The target is small ribosomal subunit protein uS8 from Pyrobaculum neutrophilum.

Target sequence: MVMLDLLSNALIQIKNAEAMGKRQVAIWPVNKLIYYTLRVLQRHGYVGEVEYIDDGRGGKYVVQLLGKINDIGPIKPRYPVKYREIVQWEQKFLPARQIGILVISTNQGVMSHVEAKEKKIGGVLLAYVY

Starting antibody Fv, with heavy (HC) and light (LC) chains each numbered sequentially: VH: QVQLQQSGAEVKKPGSSVKVSCKASGGSFSDSDTSWVRQAPGQGLEWMGGILILYNQANYAQKFQGRVTITADESTSTAYMELSSLRSEDTAVYYCAQTEPYRFYLAYWGKGTLVTVSS VL: SYVLTQPPSASGTPGQRVAISCSGSNSDGIRYSIHWYQQLPGAAPKLLIYSYNRRPSGVPDRFSGSNSGTSASLAISRLQSEDEADYYCAALDYRTLAWVFGGGTKVTVL

Every structure and change in binding here is a prediction, not a measurement.

In CDR-H3, HC R103 hydrogen-bonds to target Y35 and Y52, and HC F104 packs against target Y35, R39, V50 and Y61. In CDR-L1, LC S33 grazes target E49 and V50. Does HC R103G/F104Y with LC S33L help or harm binding? It harms predicted binding greatly, and the mutant has no reliable pose. Losing the arginine side chain may matter, but the replacements cannot be judged separately.

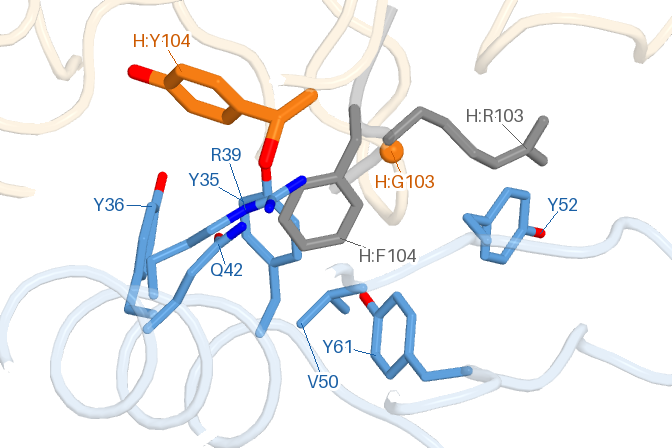
HC F104Y/R103G near target Y35, R39 and Y52, with old side chains gray, new ones orange and target residues blue. In every panel, a dashed line is a polar contact in that particular model; only those that persist from model to model count as bonds in the text.

LC R31 in CDR-L1 forms a salt bridge with target E49, which LC Y32 brushes. LC Y94 in CDR-L3 lies against target Q42, G48 and E49. Would LC R31T/Y32W/Y94N be preferred over the parent sequence? No, the parent is predicted to bind far better. The mutant cannot be placed with confidence, perhaps because it gives up both a charge partner and an aromatic cover for target E49.

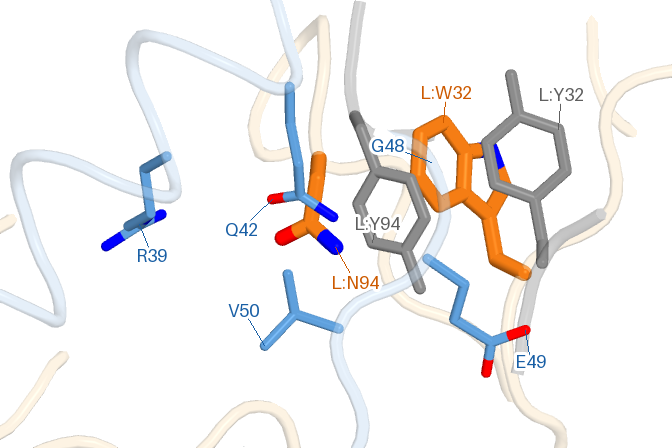
LC Y94N/Y32W near target Q42, G48 and E49.

HC Y55 in CDR-H2 rests on target Y36 and the Q108–V110 stretch. HC Y102 in CDR-H3 contacts target K32, Y35, Y36 and Y61, and LC S51 in CDR-L2 meets target E51. Does HC Y55T/Y102W with LC S51K affect binding? It seems to: predicted binding weakens sharply, with no dependable pose. Threonine may be too small or tryptophan too bulky, though no single replacement can be blamed.

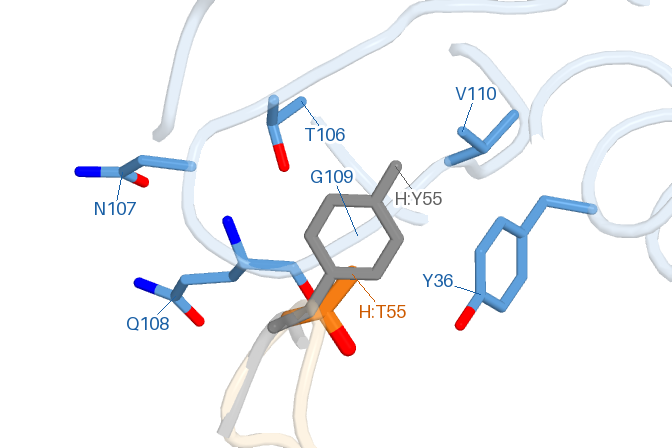
HC Y55T, laid onto the parent's pose, near target Y36 and Q108–V110.

HC L54 in CDR-H2 shares target Y36 with HC Y55, while HC F104 sits between the target's helix and strand. Is HC L54I/Y55T/F104E likely to be harmful? Yes, the predicted loss is large. HC I54 keeps its packing, HC T55 makes a backbone hydrogen bond to target K119, and HC E104 pairs with target R39 and Q42. These polar contacts apparently fail to make up for the lost aromatic packing and the lost bond from HC R103 to target Y52.

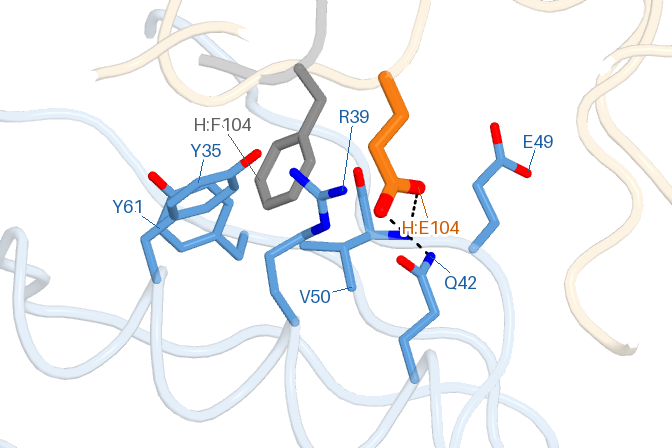
HC F104E near target Y35, R39 and Q42.

LC R95 in CDR-L3 only just reaches target R43. How would you describe the impact of LC R95G? Strongly negative, most likely, and no trustworthy pose emerges. So faint a contact does not explain this, though glycine's flexibility could unsettle the loop.

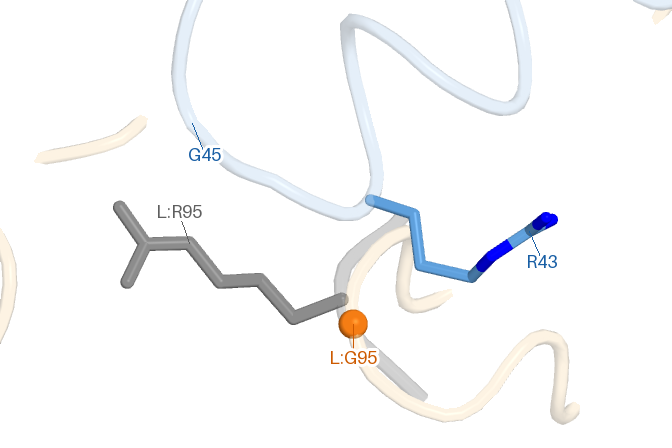
LC R95G near target R43 and G45.

LC Y50, a framework residue, lightly touches target Y52 and D54. What is the outcome of LC Y50F? A reduction in predicted binding. The phenylalanine makes no lasting target contact, which suggests that the hydroxyl is useful at this polar edge.

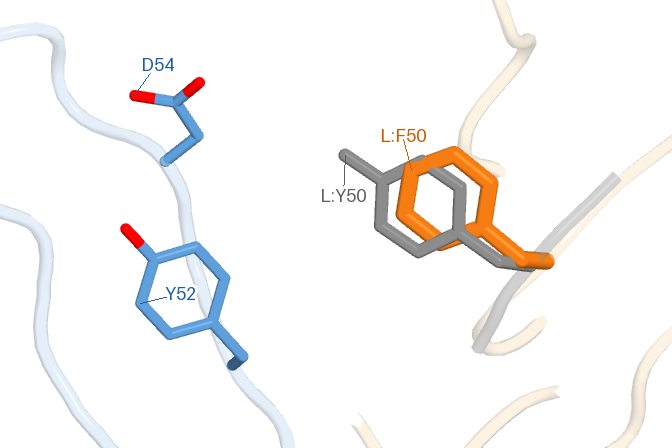
LC Y50F near target Y52 and D54.

LC T96 in CDR-L3 has no consistent contact with the target. Does LC T96N help or harm? It is predicted to help, and the mutant becomes the parent sequence. The asparagine also stays clear of the target, but LC R95 now packs on target R43 and hydrogen-bonds to its backbone, while HC Q57 meets target Q108. The benefit is probably indirect, perhaps through the loop's shape.

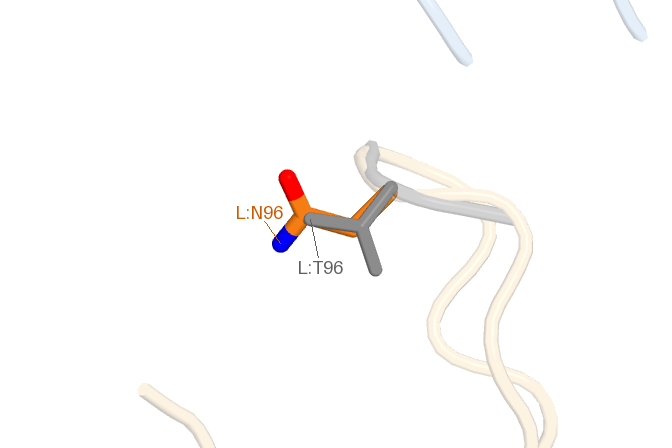
LC T96N, with no target residue close enough to draw.

HC D33 in CDR-H1 hydrogen-bonds to target Y35 and forms a salt bridge with target R39. Would HC D33E be preferred over the parent? No, neither is predicted to bind better, so the aspartate stays. Glutamate keeps the salt bridge but drops the hydrogen bond, amid small contact changes elsewhere. Charge seems to count for more here than length.

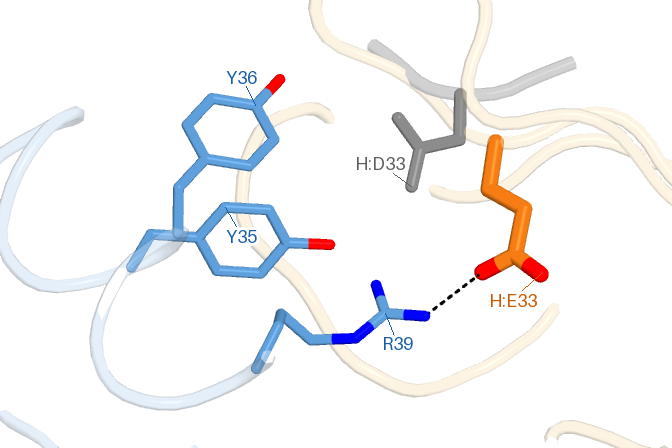
HC D33E near target Y35, Y36 and R39.

In the current parent, LC S33 hydrogen-bonds to target E49 through both backbone and side chain. Does LC S33Y affect binding? It doesn't appear to in the prediction, and serine is kept. Tyrosine retains the backbone bond, packs on target E49 and E51, and hydrogen-bonds to target Q64. Losses elsewhere, including the bond from LC Y52 to target E49, may cancel these gains.

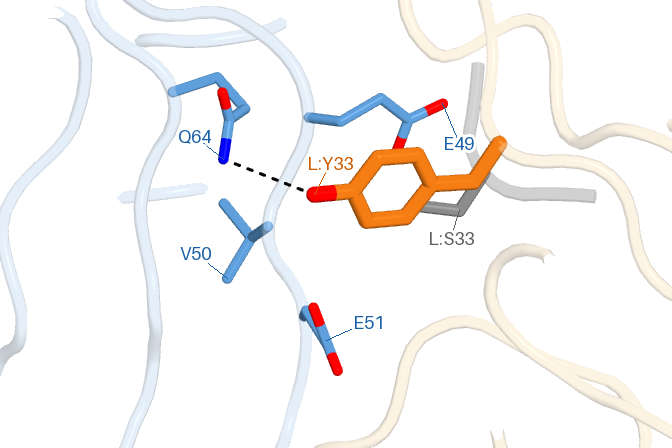
LC S33Y near target E49, E51 and Q64.

HC R103 both packs against and hydrogen-bonds to target Y52, and its backbone bonds to target Y35. Is HC R103F likely to be harmful? Yes, predicted binding falls steeply and the pose becomes uncertain. A phenyl ring offers packing but no hydrogen-bond donor, so arginine's long reach and polar tip are probably what this site needs.

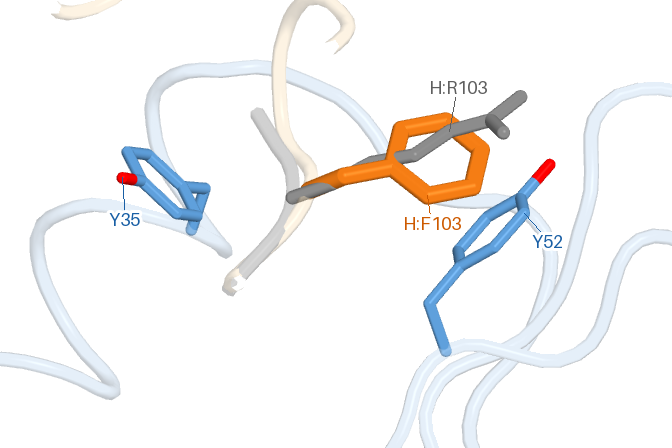
HC R103F near target Y35 and Y52.

Next door, the ring of HC F104 touches target Y35, R39, V50 and Y61. How would you describe the impact of HC F104N? Negligible, most likely, and the parent is unchanged. Asparagine gives up the packing but hydrogen-bonds to the backbone of target V50, which may compensate, although HC D33 loses its bond to target Y35. The ring therefore looks dispensable, and its removal may not be what hurt the earlier mutant containing HC F104E.

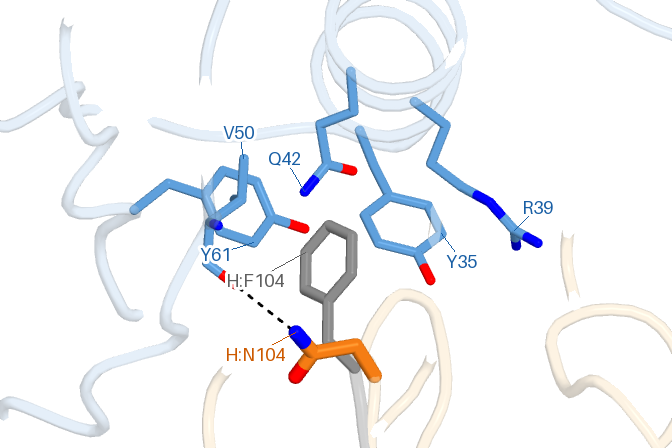
HC F104N near target Y35, R39, V50 and Y61.

LC Y94 covers target Q42, G48 and E49, where the helix leads into the strand. What is the outcome of LC Y94Q? A predicted improvement, making this the new parent. Glutamine still packs on target Q42 and E49, and adds hydrogen bonds to target Q42 and the V50 backbone. Its amide seems well suited to these polar groups. The HC shifts too, gaining bonds to target Y36 and V110 while losing bonds to target Y35.

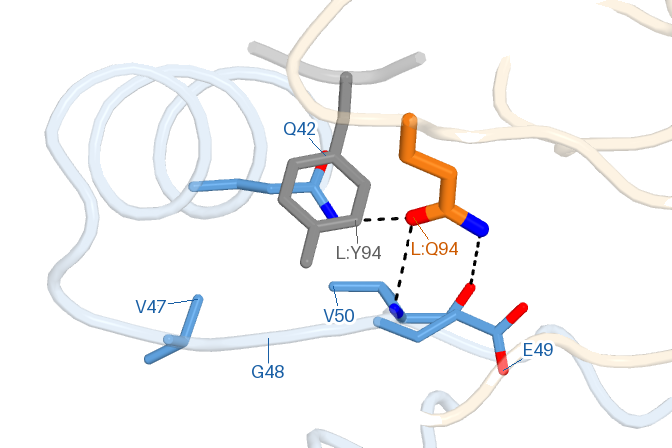
LC Y94Q near target Q42, E49 and V50.

HC Y55 now packs on target G109 and V110 and bonds to the V110 backbone. HC R103 holds target Y52, and LC Q94 bridges target Q42 and V50. Does HC Y55F/R103S with LC Q94T help or harm? It does severe harm in the prediction, leaving no credible pose. Each replacement removes or shortens a hydrogen-bonding group. Losing HC R103 might be enough, given the phenylalanine result, but this mutant cannot show that.

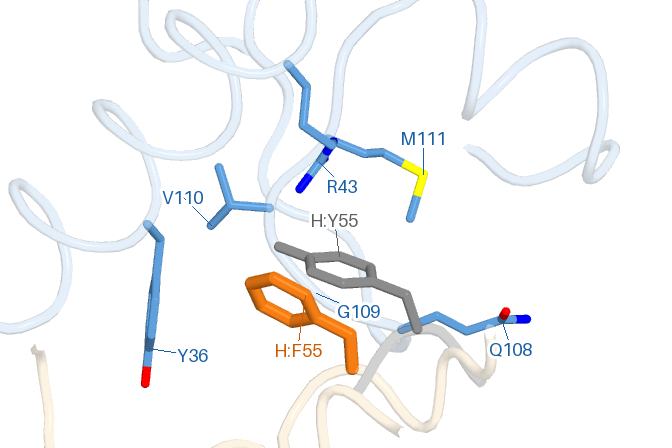
HC Y55F near target Y36 and Q108–V110.

HC L52 in CDR-H2 makes only glancing contact with target R39. Would HC L52I be preferred over the parent? No, the parent is expected to bind better and is retained. Isoleucine skims target R39 just as lightly, so the contacts do not explain the drop.

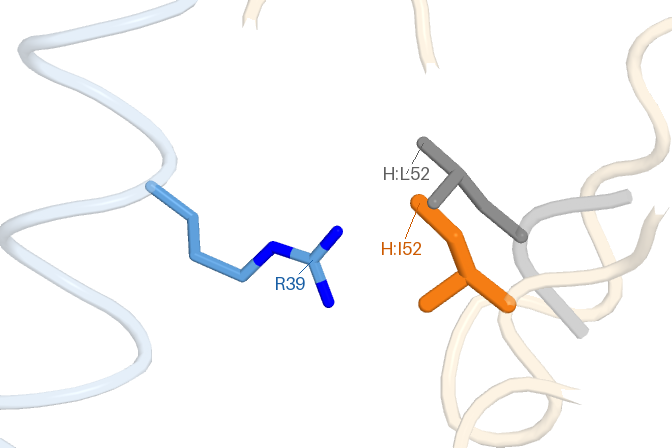
HC L52I near target R39.

HC L52 still skims target R39, LC Q94 bonds to target Q42 and V50, and LC L97 in CDR-L3 has no stable target contact. Does HC L52I with LC Q94Y/L97D affect binding? It seems to: predicted binding improves, and all three replacements are kept. LC D97 forms salt bridges with target R39 and R43, HC I52 packs on target Y36, and LC Y94 resumes its old packing. The bond from HC R103 to target Y35 also returns. Earlier comparisons favored leucine at HC 52 and glutamine at LC 94, so the new charge pairing is the likeliest source of the gain, though it is never tested alone.

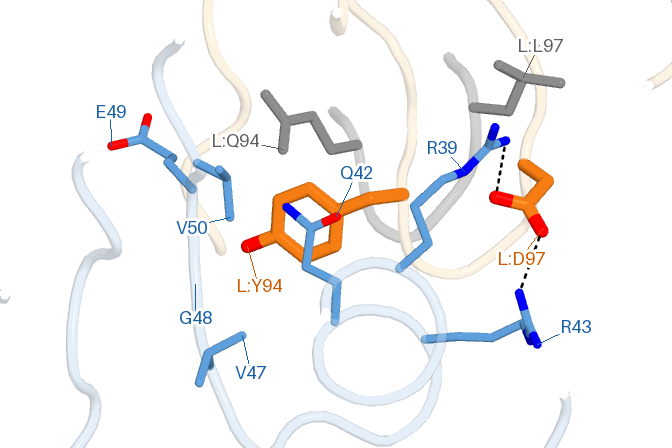
LC Q94Y/L97D near target R39, Q42, R43 and E49.

This mutant is the best design overall. It differs from the start by HC L52I and LC T96N/L97D, has a confidently modelled interface, and is predicted to bind far better.

Final sequence: VH: QVQLQQSGAEVKKPGSSVKVSCKASGGSFSDSDTSWVRQAPGQGLEWMGGIIILYNQANYAQKFQGRVTITADESTSTAYMELSSLRSEDTAVYYCAQTEPYRFYLAYWGKGTLVTVSS VL: SYVLTQPPSASGTPGQRVAISCSGSNSDGIRYSIHWYQQLPGAAPKLLIYSYNRRPSGVPDRFSGSNSGTSASLAISRLQSEDEADYYCAALDYRNDAWVFGGGTKVTVL

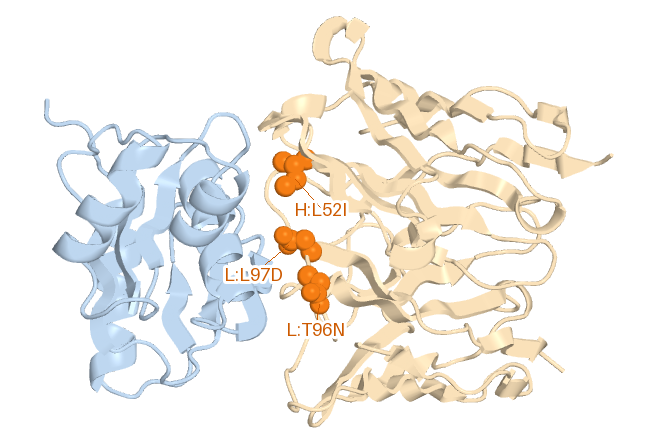
The whole final complex, with the target pale blue, the binder pale orange and side chains that differ from the start as orange spheres.

The predictions favor a binder that matches the target's charges: acidic side chains at HC 33 and LC 97 facing the helix's R39 and R43, and arginines at LC 31 and LC 54 facing the strand's E49 and E51. Aromatic and aliphatic residues at HC 52, 54, 55 and 102 cover the patch around target Y35 and Y36, although most are changed only in combination.

The clearest preferences are for arginine at HC 103, against target Y52, and for arginine at LC 95, asparagine at LC 96 and tyrosine at LC 50. There is more freedom at HC 104, which accepts phenylalanine or asparagine, and at LC 33, which accepts serine or tyrosine. At LC 94, glutamine is favored in the direct comparison, yet tyrosine serves in the best design.

The predictions argue against replacing HC R103 with a nonpolar ring, putting glycine at LC 95, removing the hydroxyl of LC Y50, making HC L52I on its own, or stripping several contacting side chains at once.